# Mutations at the interface between a minibinder and a bacterial heme NO-binding domain

An arginine on a surface loop, with a threonine beside it, marked the site examined on a bacterial heme NO-binding domain-containing protein. The binder was a 70-residue design that laid two helices across this surface.

Target sequence: MADVKGKFITLAGSLMAFYETQLKKADEELFKSTGKHWDGLDPEGWYNTKIFNSFMQSYAEGSPTKDMAIVTLGKKVYPTIKASVGLPPNLKTPLDFIKFEAEGFLANHRGADVKPRKFLLSEDKHVIIQAPAPGYNPKLFEGVYLGILEMCGIRTGKVVQLKAAAKGQGTDEFDIRW

Starting binder: GKNKLTKQEREDKLDKLEEDIKVLIALIKYLIKKLSSGEKPKPNEIKGVIEEIIDAIEQIIDILKELISS

Modelled complex:
Amino acid sequence: MADVKGKFITLAGSLMAFYETQLKKADEELFKSTGKHWDGLDPEGWYNTKIFNSFMQSYAEGSPTKDMAIVTLGKKVYPTIKASVGLPPNLKTPLDFIKFEAEGFLANHRGADVKPRKFLLSEDKHVIIQAPAPGYNPKLFEGVYLGILEMCGIRTGKVVQLKAAAKGQGTDEFDIRW
Amino acid sequence: GKNKLTKQEREDKLDKLEEDIKVLIALIKYLIKKLSSGEKPKPNEIKGVIEEIIDAIEQIIDILKELISS
């Protein structure tokens, strides 16, 4: 059981805006579940992460790139936050931003299944992180980590999921290399 | 090159390259389908697809530069 603040669902909807048809379809599903459109959610309200995931999955089904559309949404999260509200100016390296993401995730989610991220390895050009994502397609967080790398000027990095809770492996775990 | 890639690093970059090429092809096919449909294309959707195509090409170029320089 996990909830997320409504402002992140609204952020995702704003990132879908170039694909108006797909956004409209996804928003119809969101409205059935919440009674509100993506841009009318309570920004500080709590919404089940499965509802948010269904919103993104409905968008991705209409996309030419399917699940890669979810990766693309993830990639845009931190650049958009930086452009709109800013990020602390002392954040410089991919590890700095990955640590900031870990804090932000915990601050903006609640529920019995919400766990802190754990860094199993933190080296230059290589991070292994346990980052449970209850209710989400983990490709969203693959995208978030890729977007962090790209924000740091690194387009050639790779994010691999080492463990998936959905496959009975106990957690979601990512290997991030650049 | 200056920063010779390990075997694993080279394989990872080739996998990323393949993935980026598949994304590029899917986006190009989508664009062709929208322009061929007989429906009036929505300018924002066309712009969005073109921007994603450009991003994919830039990623492909960056990966190729690393592979060639190694």

All structures were generated computationally, and the effects on binding were predicted from them rather than measured. At the start, both binder helices met the target's Arg155–Lys158 segment. Helix 1 also ran past target Pro64, Thr65 and Met68, while helix 2 covered target Phe18 and Tyr19. Each candidate was made from the current lead, the best design so far, and compared with it.

## Around target Arg155 and Tyr19

K16R, in helix 1, was predicted to be neutral. Binder Lys16 had sat near the like charge of target Lys75. Arginine kept that neighbour and added hydrogen bonds to the backbone of target Arg155 and Gly157, but these brought no evident advantage, and the mutation was not kept.

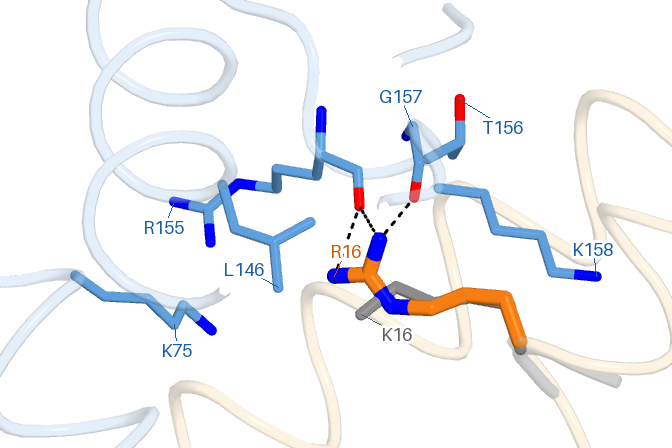
K16R near target Lys75, Arg155 and Gly157, with the old side chain in gray, the new one in orange and target residues in blue. Each close-up shows one of several predicted models, with close polar atoms joined by dashes; a bond that most other predictions lack is treated as absent in the text.

V49P with E52D, both in helix 2, ranked level with the starting design and was set aside. Proline rested against target Tyr19 as valine had. The shorter aspartate retained the hydrogen bond to Tyr19, but exchanged packing against it for a salt bridge to target Lys76.

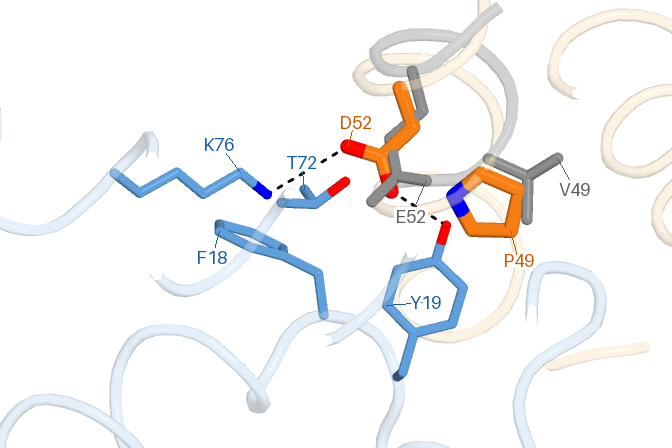
V49P and E52D beside target Phe18, Tyr19 and Lys76.

Q59T ranked higher and became the current lead. Both glutamine and threonine lay against target Arg155 from helix 2. One turn away, binder Asp55 gained salt bridges to target Lys75 and Arg155, although it also approached the negative charge of target Glu150. The smaller side chain may have left room for those salt bridges to form.

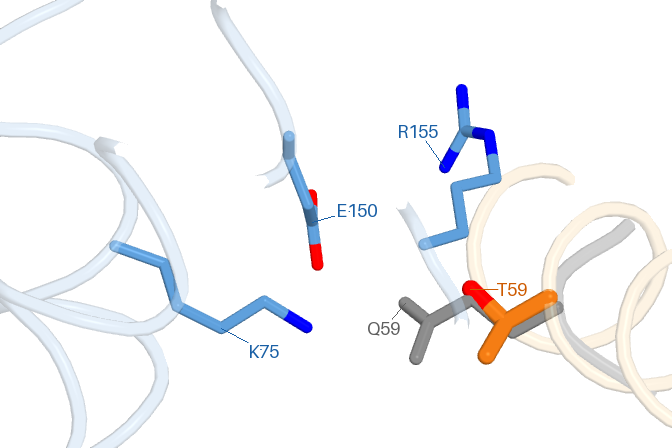
Q59T with target Lys75, Glu150 and Arg155.

## The target's Met68 patch and Tyr19

The combination of V23M and E52D left the ranking essentially unchanged and was not retained. On helix 1, methionine extended valine's contact with target Met68 to target Thr65, while aspartate again bonded to target Tyr19 and Lys76. Elsewhere, the binder gained packing against target Phe18 and lost some against Arg155 and Thr156, changes that may have offset each other.

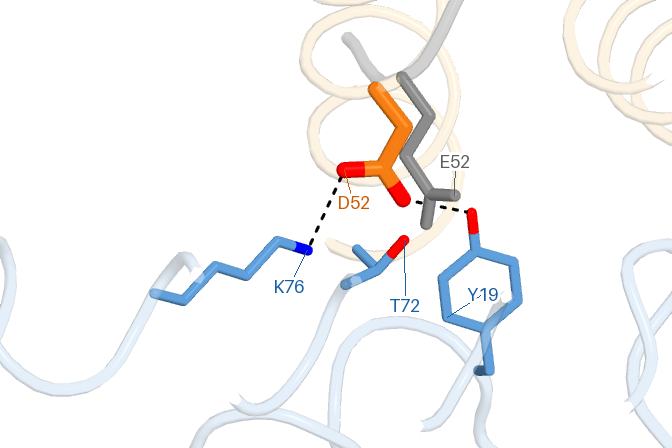
E52D with target Tyr19, Thr72 and Lys76.

V23M alone was predicted to be neutral. The longer side chain again spanned target Thr65 and Met68, which suggested that valine already supplied enough nonpolar contact here. The current lead kept Val23.

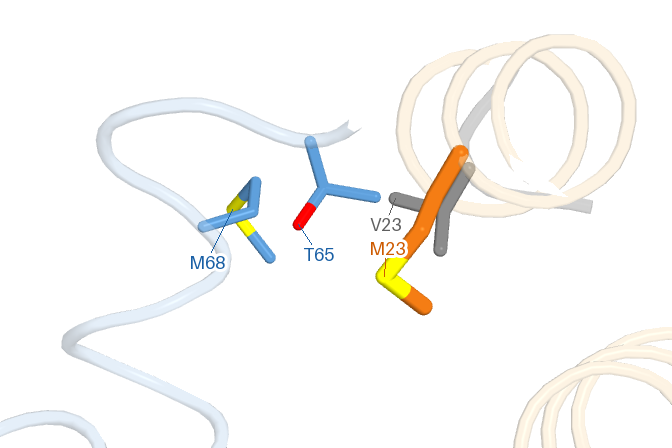
V23M opposite target Thr65 and Met68.

## Along binder helix 2

E66G was predicted to be deleterious. Near the end of helix 2, glutamate had leaned against target Thr156 and hydrogen-bonded to it, whereas glycine made no consistent target contact. That loss, perhaps with glycine's tendency to loosen helices, apparently outweighed a new salt bridge from binder Glu52 to target Lys76.

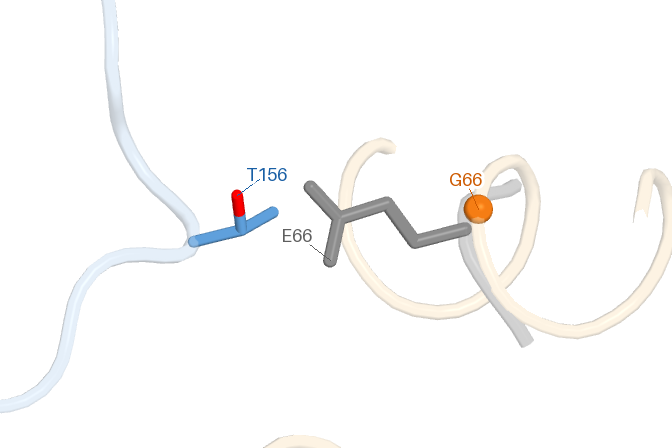
E66G next to target Thr156.

A candidate carrying T59R and E66A ranked lower. The new arginine still contacted target Arg155 but brought positive charge near target Lys75, which lost its salt bridge to binder Asp55. Alanine only grazed target Thr156 and lacked glutamate's hydrogen bond. Either mutation could have been responsible.

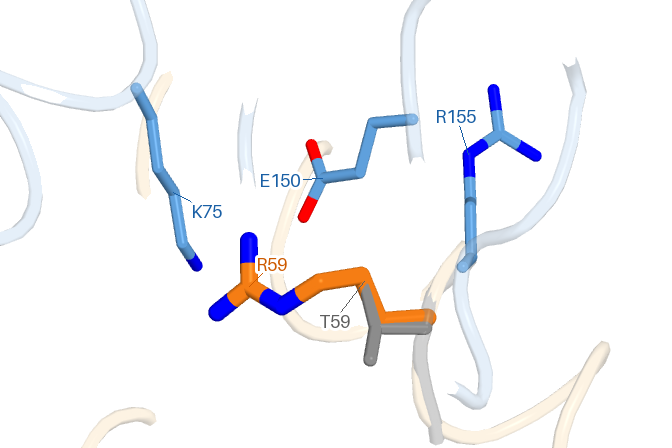
T59R among target Lys75, Glu150 and Arg155.

On its own, E52D ranked below the current lead. Aspartate once more kept the hydrogen bond to target Tyr19 and paired with target Lys76, while giving up glutamate's packing against the tyrosine. That packing may have mattered, but both earlier combinations had lost it and were neutral, so any cost seemed to depend on the surrounding sequence.

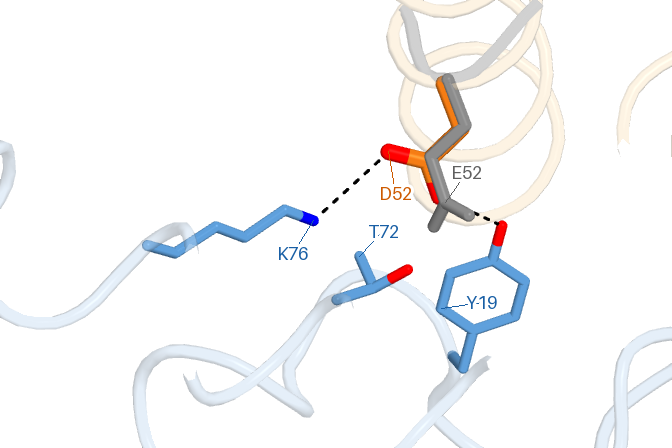
E52D near target Tyr19, Thr72 and Lys76.

G48I was predicted to be strongly deleterious. Binder Gly48 had made only glancing contact with target Phe18 and Tyr19, and with isoleucine the binder could not be placed reliably on the target. A bulky, branched side chain probably did not fit where helix 2 passed this loop.

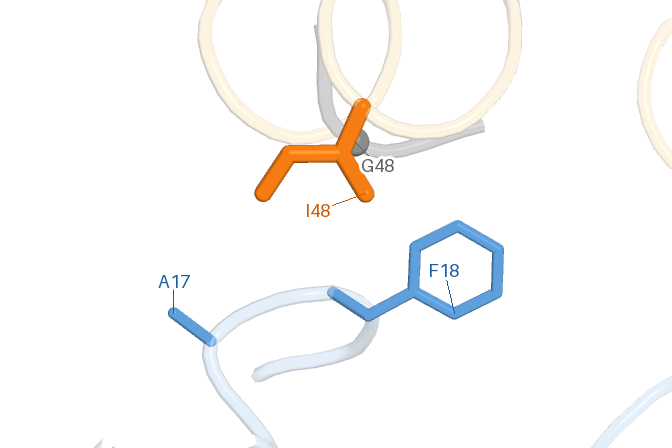
G48I facing target Ala17 and Phe18.

## The near end of helix 1

K16R, now in the presence of Q59T, was predicted to be beneficial and joined the current lead. In this background, lysine had rested on target Thr156 and Gly157. Arginine instead hydrogen-bonded to the backbone of target Arg155 and Gly157, despite lying near target Lys75. Its guanidinium group is well suited to exposed backbone carbonyls, but the same bonds had been neutral in the starting design, so they did not by themselves explain the gain.

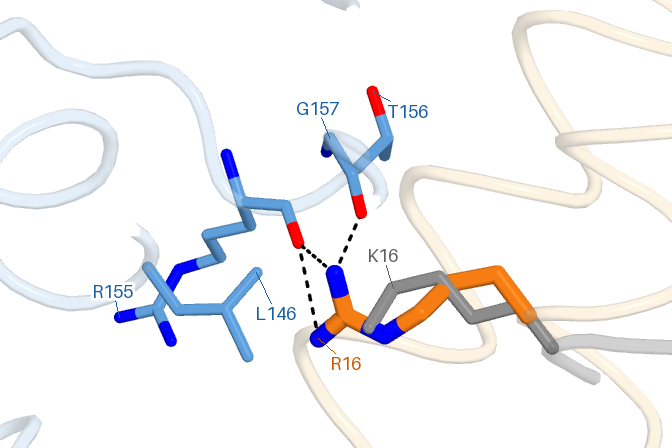
K16R with target Leu146, Arg155, Thr156 and Gly157.

Together, Q8E and K13N ranked lower. Binder position 8 only brushed target Arg177 with either side chain. Binder Lys13 had hydrogen-bonded to both the backbone and side chain of target Thr156, which the shorter asparagine scarcely reached. Thr156 also lost its packing with binder Ile63 and its hydrogen bond to binder Glu66. A looser hold on this threonine was a plausible cause, though neither mutation was tested alone.

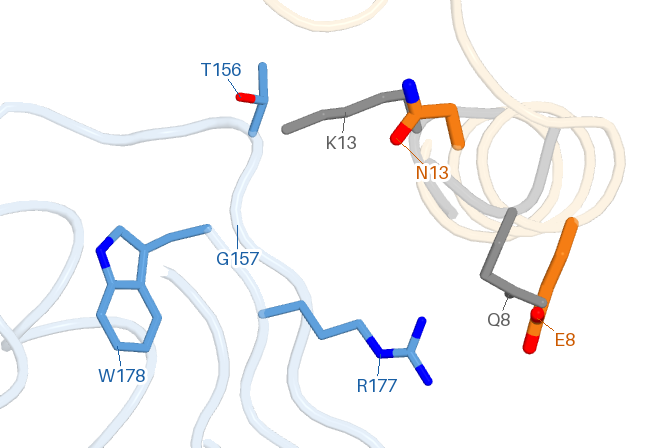
Q8E and K13N near target Thr156, Arg177 and Trp178.

## The target loops bearing Phe18 and Thr156

E45D, early in helix 2, ranked lower than the current lead. Glutamate had lain against target Tyr19 while its backbone hydrogen-bonded to that of target Phe18. Aspartate lost both contacts and sat near target Glu20, where its negative charge was probably unfavorable.

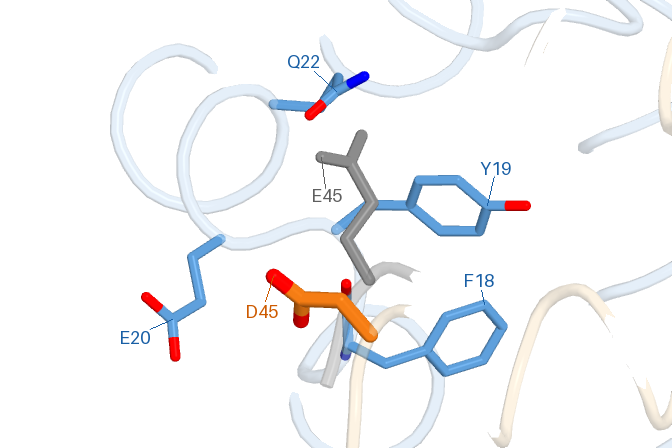
E45D beside target Phe18, Tyr19 and Glu20.

The I63E candidate ranked far lower. Isoleucine had given target Thr156 a nonpolar surface on helix 2, but glutamate hardly met it. Among other shifts, binder Asp55 lost its salt bridge to target Lys75. Placing a charge at this hydrophobic position may have disturbed how the helices sat on the loop.

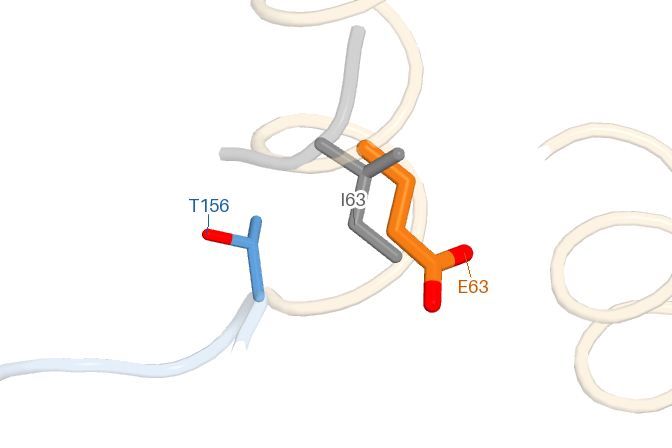
I63E next to target Thr156.

Pairing E58L with I63T was predicted to be deleterious. Leucine preserved glutamate's packing against target Arg155 without the salt bridge, and threonine, smaller and more polar than isoleucine, largely lost contact with target Thr156. The latter change echoed I63E, but the two helix 2 mutations were not separated.

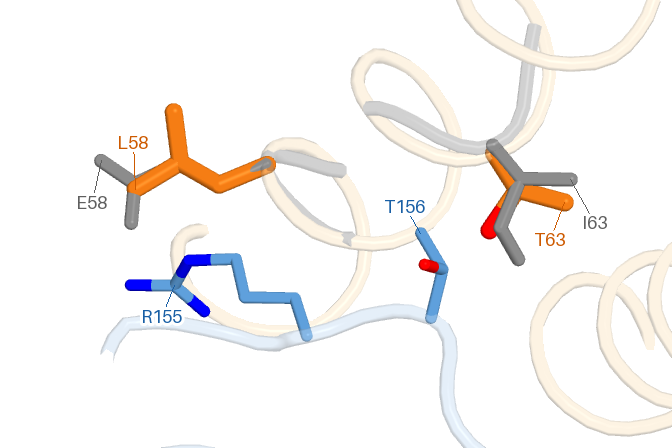
E58L and I63T with target Arg155 and Thr156.

Y30F combined with E45D ranked lower. On helix 1, phenylalanine maintained tyrosine's contact with target Pro64 and also reached target Tyr19. Aspartate again gave up the contacts with target Phe18 and Tyr19, this time bonding to the backbone of target Glu20 while staying near its charge. Because E45D had been deleterious alone, it was the likelier cause.

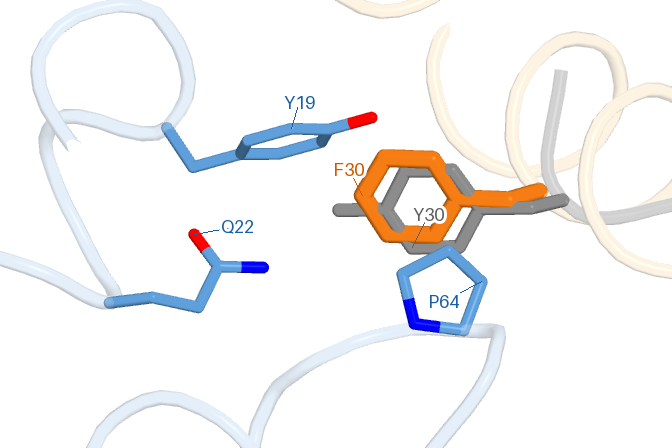
Y30F among target Tyr19, Gln22 and Pro64.

T59M with D62Q ranked far below the current lead. On helix 2, Thr59 had rested against target Arg155 and Asp62 had formed a salt bridge with it. The candidate yielded no dependable bound arrangement, so its contacts could not explain the result. Added bulk and lost charge beside the arginine were both possible causes.

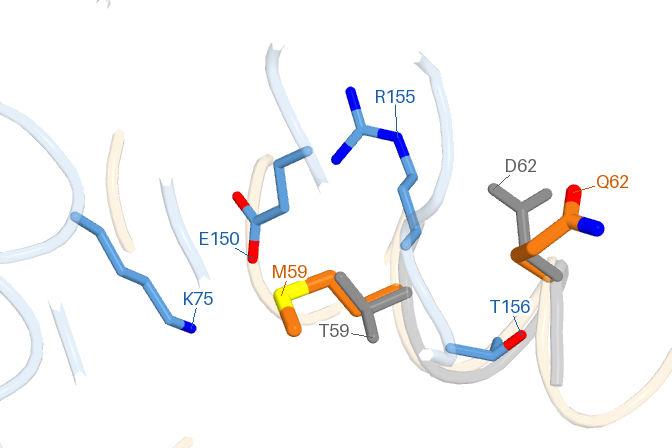
T59M and D62Q near target Lys75, Glu150, Arg155 and Thr156.

K13R with E58I ranked far higher and became the current lead. Binder Arg13 kept the hydrogen bond to the backbone of target Thr156 and replaced the side-chain bond with packing. Binder Ile58 lay against target Arg155 without glutamate's salt bridge. Arg155 also lost its salt bridge to binder Asp62 but gained a hydrogen bond to binder Thr59. A closer fit around the loop may have outweighed the lost charge pairs, although neither mutation could be credited alone.

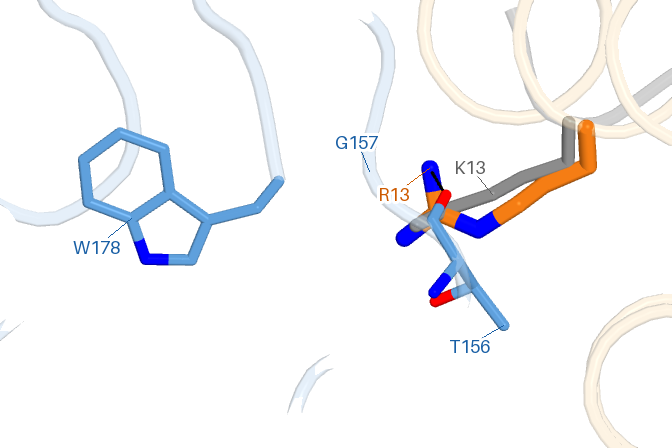
K13R with target Thr156, Gly157 and Trp178.

## The interface as a whole

The best design carried K13R, K16R, E58I and Q59T. It ranked far higher than the starting binder, and its interface was predicted with confidence.

Final binder: GKNKLTKQEREDRLDRLEEDIKVLIALIKYLIKKLSSGEKPKPNEIKGVIEEIIDAIITIIDILKELISS

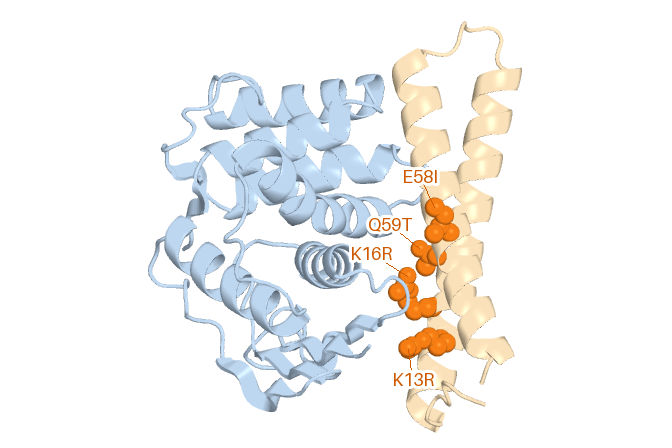
The final complex, with the target in pale blue, the binder in pale orange and the side chains that differ from the start as orange spheres.

The predictions favored a binder that enclosed the target's Arg155–Gly157 loop with both helices. On helix 1, this meant arginines at 13 and 16 donating hydrogen bonds to the loop backbone. On helix 2, it meant a small threonine at 59 and, alongside Arg13, an isoleucine at 58 against target Arg155, with Asp55 providing negative charge. Target Thr156 was best served by a hydrophobic isoleucine at binder position 63 and a hydrogen-bonding glutamate at 66.

Around target Phe18 and Tyr19, the predictions favored glutamates at binder positions 45 and 52 and glycine at 48, while position 23 accepted either valine or methionine against target Met68. They disfavored bulk at 48, shorter acids at 45 or 52, a negative charge at 63 and removal of the side chain at 66. On the evidence of paired mutations only, they also disfavored a short side chain at 13 and long ones at 59.